# Design review: an antibody Fv against a MerR family regulator

The target is a MerR family transcriptional regulator from Sphingobacteriaceae, possibly a single domain of it.

Target sequence: MATEELIKATVFCTYHEIDYSFILLLEESGLLDLQLVEEEKFISHSQLQQLEQMTRLHQDLEINIAGIDAIVNLLQRMQEMREEMESMKNKLHFYE

Starting Fv, with heavy (HC) and light (LC) chains each numbered sequentially: VH: DVQLQESGPGLVKPSQSLSLTCTVTGYSISSVYFWNWIRQFPGNKLEWMGYILYDGSTVYNPSLKSRISITRDTSKNQFFLQLNSVTTEDTATYYCAIRLSNFDYWGQGTLVTVSA VL: DIVLTQSPTIMSVSPGEKVTLTCSASSSVSTNRLYWYQQKPGSSPKVWIYSTSTLASGVPARFSGSGSGTSYSLTISSMEAEDAASYFCLQKSFSSRTFGGGTKLELK

Modelled complex:
Amino acid sequence: MATEELIKATVFCTYHEIDYSFILLLEESGLLDLQLVEEEKFISHSQLQQLEQMTRLHQDLEINIAGIDAIVNLLQRMQEMREEMESMKNKLHFYE
Amino acid sequence: DVQLQESGPGLVKPSQSLSLTCTVTGYSISSVYFWNWIRQFPGNKLEWMGYILYDGSTVYNPSLKSRISITRDTSKNQFFLQLNSVTTEDTATYYCAIRLSNFDYWGQGTLVTVSA
Amino acid sequence: DIVLTQSPTIMSVSPGEKVTLTCSASSSVSTNRLYWYQQKPGSSPKVWIYSTSTLASGVPARFSGSGSGTSYSLTISSMEAEDAASYFCLQKSFSSRTFGGGTKLELK
């Protein structure tokens, strides 16, 4: 924690011109992890790329939290399928 | 101060529908909070049933998806639970609750008994 | 979806003893998404610990939380009579909230 870069959630919202309530909705939905430091909410640097993507989905495409949740679930399922394909590919190679 | 109060029939017969109202004071149900129904069975097990969001969209526990409906009336500042085709296994204390970030506030709960 | 298992269902502890309550997950859970609730008889549950280790307002300092992955715990450094209650873990995921089965903590 002390070695990881953190950005205030309010600063992120100001920069991207989004409502702070969107950040809280993402956290409660399990789509974003916030760190509470002295009564302030912070975003770890490692989450910024994904958070910026979710923000663009919301702002540019008007996708709500439910839609963002569905997209994240689909991406996770696609990754699971890719891993299964790699596993089957490795299994076939083993029989060579 | 926010207050949530559950209300509805305390006794429901099997195969009927369970209908409950959560009356909210102190906050608008159009606020950004998650407006939840949670139940607690005899033996203390807790089950999250679902929520309705500020925009009226809903998310349900998959185990209840075919039987549950959560709705709201913003003019009365109330949100509602309907659970269809109940059995004695649906006997529980039903809570409505606000959840967002560090805010976690529950009503006092209402017991609903499903019995012939 | 994720199943949270709390064992034992009932735990009896003498005053002043250290208490450790466990919560095991069927798959990995983010530390930010694991919560603990306390419930006393006749009352609704109250959030007790946020995000694995952050104590809710008014929670005595003798409480602490820890864990990662599939294994989480709530610890009371020295049991007090007022700590007798049921304790539930909760995880949040995208479209689901899951409670553990709870552990009833009793004073011997």
């Amino acid at each position: 924690m002390a070695t990881e870069e953190l950005i205030k959630a309010t600063v992120f919202c100001t920069y991207h011109e989004i409502d702070y309530s969107f950040i809280l909705l993402l956290e409660e939905s399990g789509l974003l992890d916030l760190q509470l430091v002295e009564e302030e909410k912070f975003i770890s640097h490692s989450q910024l790329q994904q958070l910026e993507q979710m923000t663009r989905l919301h702002q540019d495409l008007e996708i709500n939290i439910a839609g963002i949740d569905a997209i994240v679930n689909l991406l996770q399922r696609m990754q699971e399928m890719r891993e299964e394909m790699e596993s089957m590919k490795n299994k076939l190679h083993f029989y060579e | 101060d926010v207050q949530l109060q559950e209300s509805g029939p305390g006794l429901v017969k099997p195969s009927q529908s369970l209908s409950l109202t959560c009356t909210v004071t102190g906050y608008s149900i159009s606020s950004v909070y998650f407006w939840n129904w949670i139940r607690q069975f005899p033996g203390n097990k807790l089950e999250w049933m679902g929520y309705i969001l500020y925009d009226g969209s809903t998310v349900y526990n998959p185990s209840l998806k075919s039987r549950i409906s959560i709705t709201r009336d913003t003019s009365k500042n109330q949100f509602f639970l309907q659970l269809n085709s109940v059995t004695t296994e649906d006997t529980a204390t039903y809570y409505c609750a606000i959840r967002l970030s560090n805010f976690d506030y529950w009503g006092q709960g209402t017991l609903v008994t499903v019995s012939a | 979806d994720i199943v949270l298992t709390q064992s034992p269902t009932i735990m009896s502890v003498s005053p002043g003893e250290k208490v450790t309550l466990t919560c095991s997950a069927s798959s990995s859970v983010s530390t930010n998404r694991l919560y603990w609730y306390q419930q006393k008889p006749g009352s609704s549950p109250k959030v007790w610990i946020y995000s694995t280790s952050t104590l809710a307002s008014g929670v005595p300092a003798r409480f602490s939380g820890s864990g990662s992955g599939t294994s989480y715990s709530l610890t009371i450094s020295s049991m007090e009579a007022e700590d007798a209650a049921s304790y539930f873990c909760l995880q949040k995921s995208f479209s689901s909230r899951t409670f553990g089965g709870g552990t009833k903590l009793e004073l011997k």

All structures here are predicted, and every binding outcome is computed from their interfaces rather than measured.

## The CDR-L1 edge and the HC aromatics

In round 1, LC S30R ranks worse than the starting design. The CDR-L1 serine only grazes target D33. Arginine could in principle pair with that acid, but the variant has no reliable pose to show such a bridge.

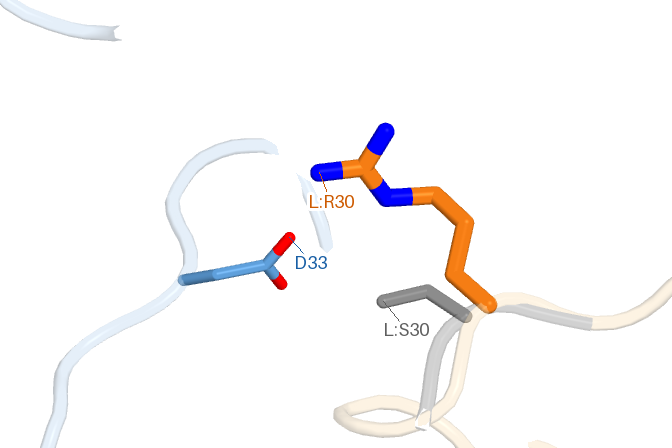
LC S30R overlaid on the earlier pose near target D33, with the old side chain gray, the new one orange and target residues blue. These views use one predicted model apiece and draw its polar contacts as dashes; the description keeps to bonds found in a majority of the models.

Round 2 combines HC Y54F with LC S95Y, and predicted binding is weaker. HC Y54 in CDR-H2 rests against target L25, while LC S95 in CDR-L3 has no consistent partner. The new complex is uncertain, so either the lost hydroxyl or the added bulk could be responsible.

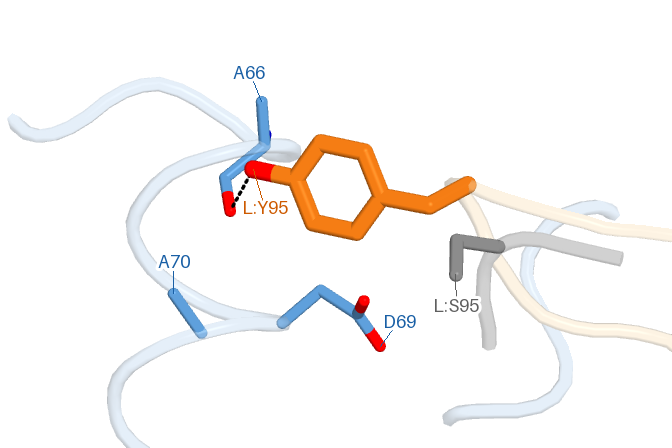
LC S95Y beside target A66, D69 and A70.

HC F34N, in round 3, is computed to be unfavorable. The CDR-H1 phenylalanine lies against target L25 and E28. A small polar amide probably cannot replace that broad nonpolar surface, though its own contacts are unresolved.

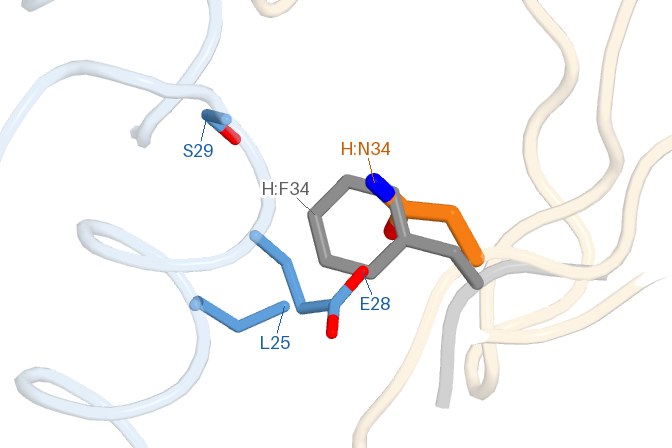
HC F34N with target L25, E28 and S29.

Round 4 pairs HC Y54I with LC T54I and ranks worse. It replaces the ring on target L25 and a CDR-L2 threonine that skims target L36. No dependable pose emerges, and the two effects cannot be separated.

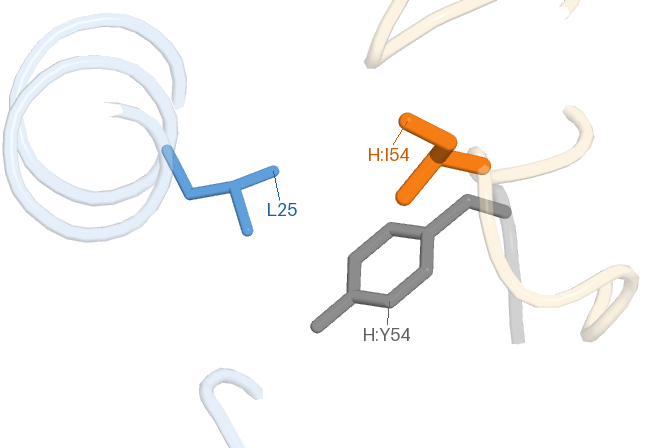
HC Y54I next to target L25.

With HC Y51N, the round 5 design is expected to be a weaker binder. This CDR-H2 tyrosine has no stable target contact and the variant's placement is unclear, so contacts do not explain the result.

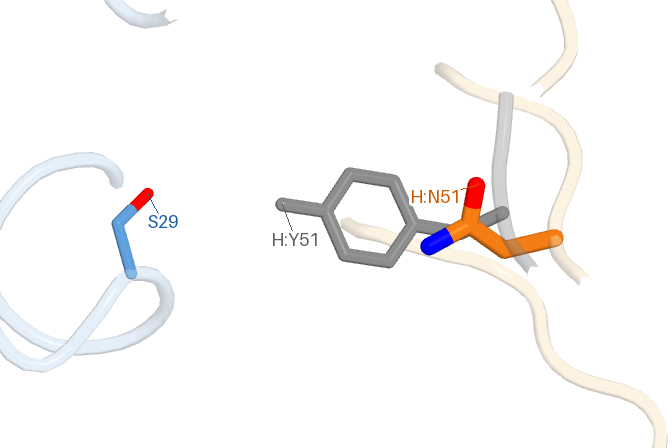
HC Y51N near target S29.

## The loops around target E27 and E28

Round 6 makes HC S101H, and predicted binding weakens. The CDR-H3 serine hydrogen-bonds to target E27 and K41, and through its backbone to E28. Histidine may be too large for this network, although the model cannot place it reliably.

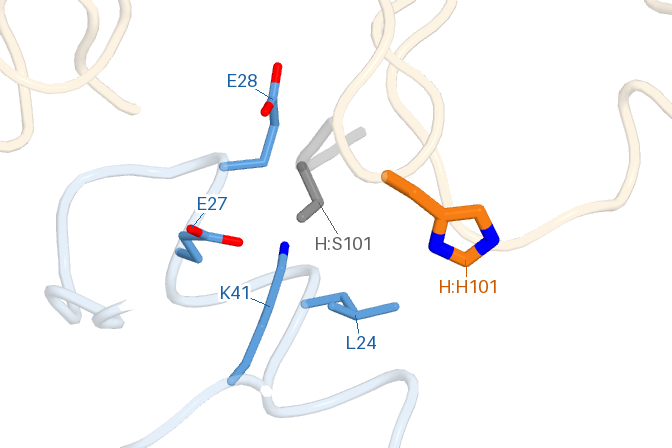
HC S101H among target L24, E27, E28 and K41.

In round 7, HC F34M ranks worse. Methionine keeps the position hydrophobic but yields no trustworthy pose. Together with the asparagine result, this suggests that target L25 and E28 suit the flat shape of phenylalanine.

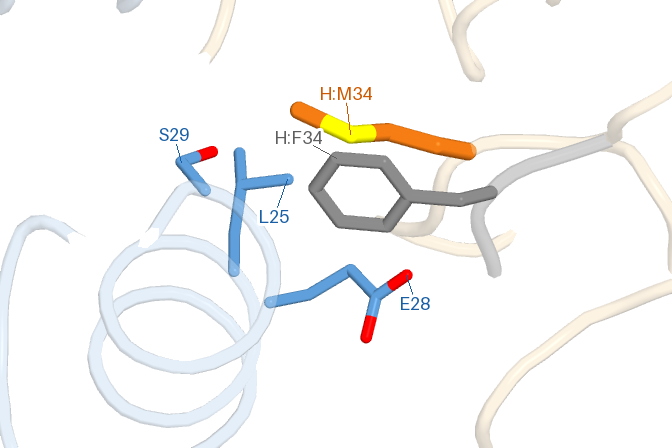
HC F34M with target L25, E28 and S29.

The round 8 pair, HC S101W and LC S95N, is computed to be unfavorable. Tryptophan removes the hydroxyl that serves target E27 and K41, while LC S95 has no regular contact to lose. Crowding at HC 101 would fit round 6, but the pose is unsettled and neither substitution is isolated.

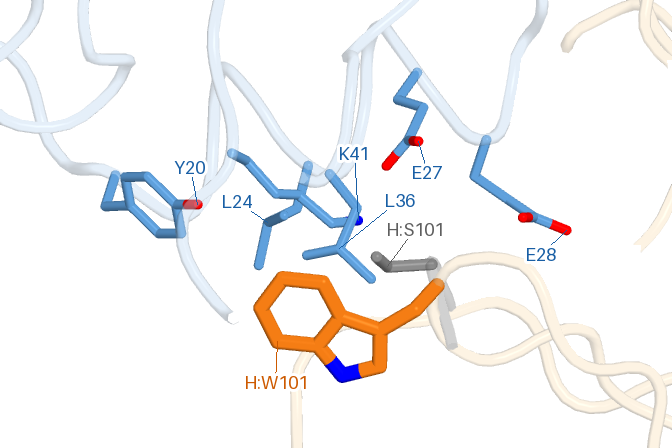
HC S101W with target residues including E27, E28 and K41.

Round 9 brings LC S95V and LC R97K, giving weaker predicted binding. LC R97 in CDR-L3 forms a salt bridge with target E28 and hydrogen-bonds to its backbone. Lysine keeps the charge but may not manage both jobs; the uncertain structure leaves valine's part open too.

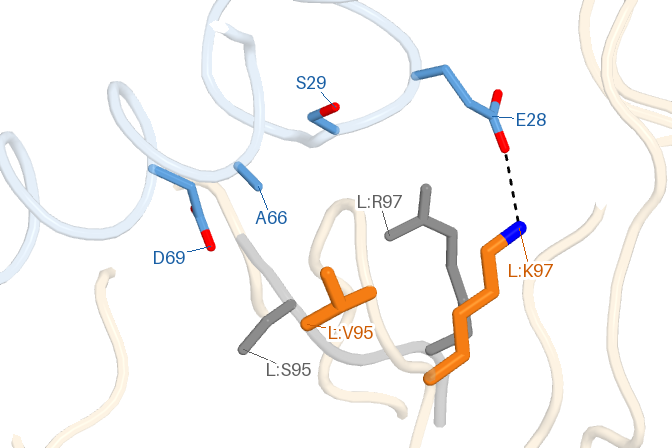
LC R97K and LC S95V with target E28, S29, A66 and D69.

HC F34W with HC N102V ranks worse in round 10. The first enlarges the ring on target L25 and E28, and the second replaces a CDR-H3 residue that only brushes target L36 and K41. Without a credible pose, an oversized ring is just one possible explanation.

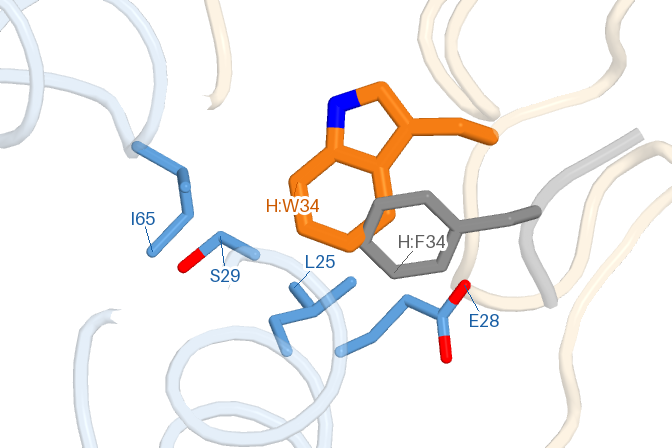
HC F34W with target L25, E28, S29 and I65.

## CDR-H3, CDR-L3 and CDR-H1 along the target helices

Round 11 combines HC R99L with LC F94Y and ranks better, replacing the starting design as the running best. HC 99 gives up its salt bridge to target E28, which leucine hardly reaches. At LC 94, phenylalanine meets only target D69, whereas tyrosine also covers S29, I65 and A66.

The pose shifts as well. HC V32 gains target L24, HC Y33 settles against E28, and the HC F34 backbone bonds to E28. HC L100 leaves target L24, and HC S101 loses its bonds to E28 and K41. Broader packing may outweigh these losses, but neither substitution can be credited alone.

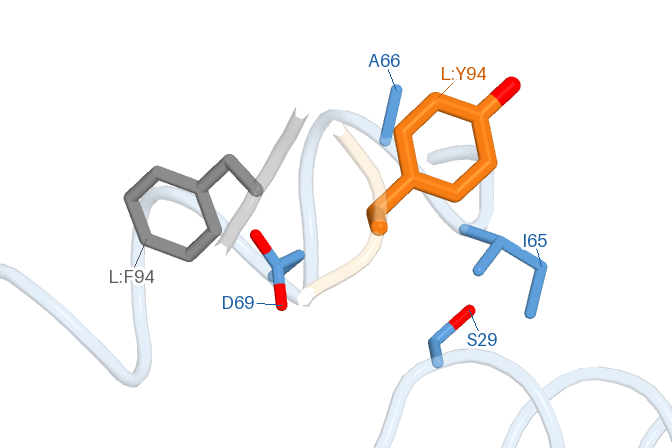
LC F94Y, with the old binder overlaid on the new pose, beside target S29, I65, A66 and D69.

In round 12, HC Y33H strengthens predicted binding and is carried forward. Histidine keeps the tyrosine's packing against target E28 and adds a hydrogen bond to it. The compact ring plausibly puts a donor within reach of the carboxylate. Elsewhere, LC R33 gains packing against target G30.

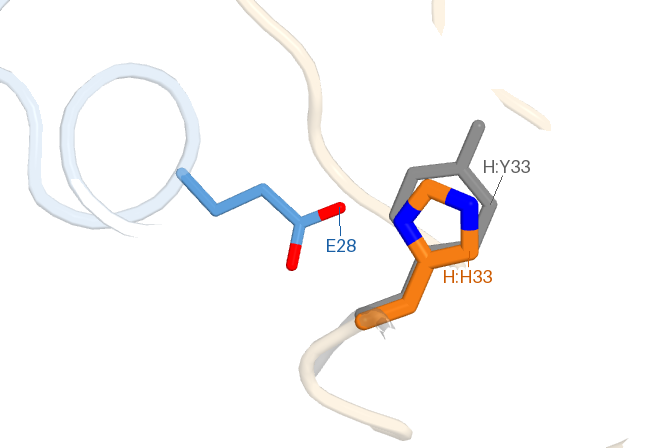
HC Y33H beside target E28.

## The LC face and neighboring HC loops

Round 13 introduces LC T31H and LC T54L; the pair is computed to be favorable and joins the running best. Neither threonine has a lasting target contact in the preceding model. LC H31 now lies against target V72 and Q76 and hydrogen-bonds to N73 and Q76, with its backbone also bonding to Q76. LC L54 merely grazes target Q35.

LC R33 exchanges its bond to the target S29 backbone for bonds to those of G30 and L31, and its packing moves from G30 to L31. LC S28 loses a bond to target E80. Histidine suits the helix's amide side chains, but its contribution is not tested separately.

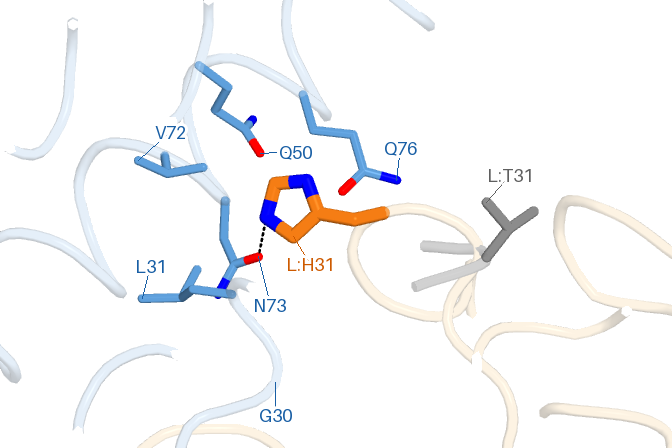
LC T31H, with the old binder overlaid on the new pose, near target L31, V72, N73 and Q76.

HC F34R with LC Y50W, in round 14, ranks far worse. Arginine loses the ring's packing on target L25, while gaining a salt bridge to E28 and hydrogen bonds to S29 and the L25 backbone. At framework position LC 50, tryptophan adds target L34 to existing contacts with D33 and Q35.

Meanwhile, HC N102 loses its bond to the target L34 backbone, LC H31 a bond to Q76, and LC R33 its packing on L31. The new polar contacts may not repay the cost of burying a charge, though tryptophan could also disturb the fit.

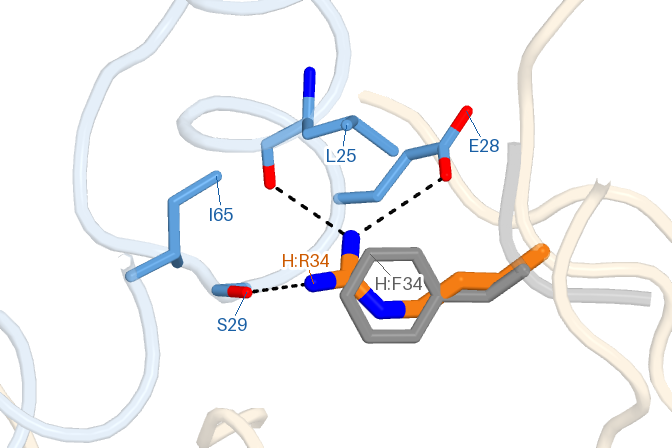
HC F34R with target L25, E28, S29 and I65.

Round 15 makes HC V32T and HC N102P, and the result, expected to be a stronger binder, becomes the running best. Threonine keeps target S21 but gives up valine's contacts with L24 and L25. Proline trades a hydrogen bond to the target L34 backbone for packing against L34 and L36, which suits its nonpolar ring.

LC Y50 now bonds to that backbone, perhaps compensating, while LC H31 gains target L31 and LC R33 regains G30. HC S101 loses its own bond to the target L34 backbone and its packing on E27 and D33. Each substitution's share is unknown.

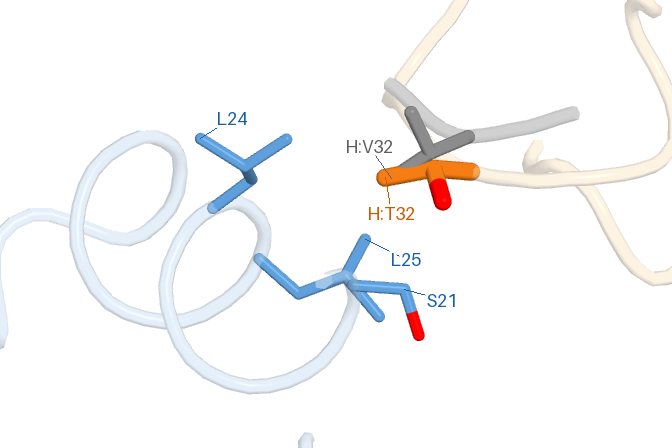
HC V32T beside target S21, L24 and L25.

In round 16, the reversion HC T32V plus LC K92V makes predicted binding far weaker. HC V32 recovers target L25. LC K92 in CDR-L3 holds target E27 through a salt bridge and a bond to its backbone, and lies along E27, E28 and G30; valine only skims E28, S29 and G30.

HC L100 and HC S101 also lose contacts with target E27, and HC H33 loses L24, despite gains elsewhere at target L36 and S29. Losing the lysine is the likelier cause, though it is not isolated.

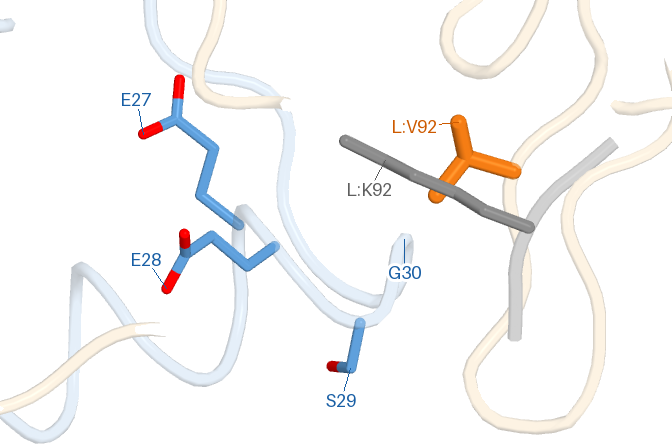
LC K92V with target E27, E28, S29 and G30.

## The whole interface

The round 15 design is the overall best and ranks far better than the start, with a confidently predicted interface. It carries HC V32T, Y33H, R99L and N102P, and LC T31H, T54L and F94Y.

Its sequence: VH: DVQLQESGPGLVKPSQSLSLTCTVTGYSISSTHFWNWIRQFPGNKLEWMGYILYDGSTVYNPSLKSRISITRDTSKNQFFLQLNSVTTEDTATYYCAILLSPFDYWGQGTLVTVSA VL: DIVLTQSPTIMSVSPGEKVTLTCSASSSVSHNRLYWYQQKPGSSPKVWIYSTSLLASGVPARFSGSGSGTSYSLTISSMEAEDAASYFCLQKSYSSRTFGGGTKLELK

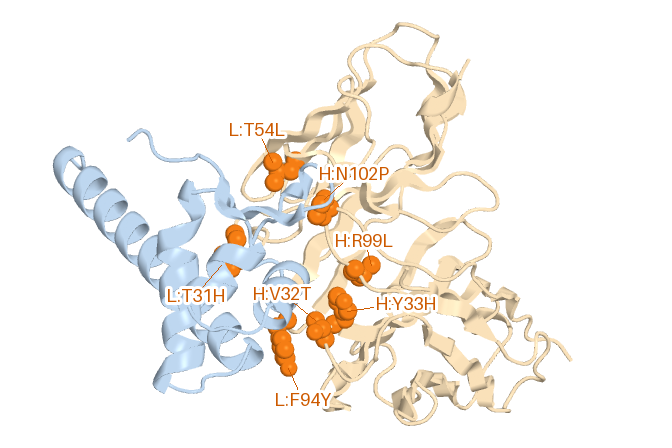
The final complex, with the target pale blue, the binder pale orange and side chains that differ from the start as orange spheres.

The predictions favor a binder that surrounds target E27 and E28 with hydrogen-bond donors: histidine at HC 33, a small serine at HC 101, lysine at LC 92 and arginine at LC 97. Beside them, they favor rings on nonpolar patches, with HC F34 and HC Y54 on target L25, HC P102 on L34 and L36, and LC Y94 on I65 and A66. HC L100 covers target L24, polar LC H31 reaches N73 and Q76, and LC R33 spans the G30 to D33 loop, pairing with D33. Several of these preferences rest on paired substitutions or on contacts alone.

The predictions disfavor replacing HC F34, enlarging HC S101, and the substitutions HC Y51N and LC S30R. Pairs that alter HC Y54, LC K92 or LC R97 also rank worse, and extra polar contacts do not by themselves ensure stronger predicted binding.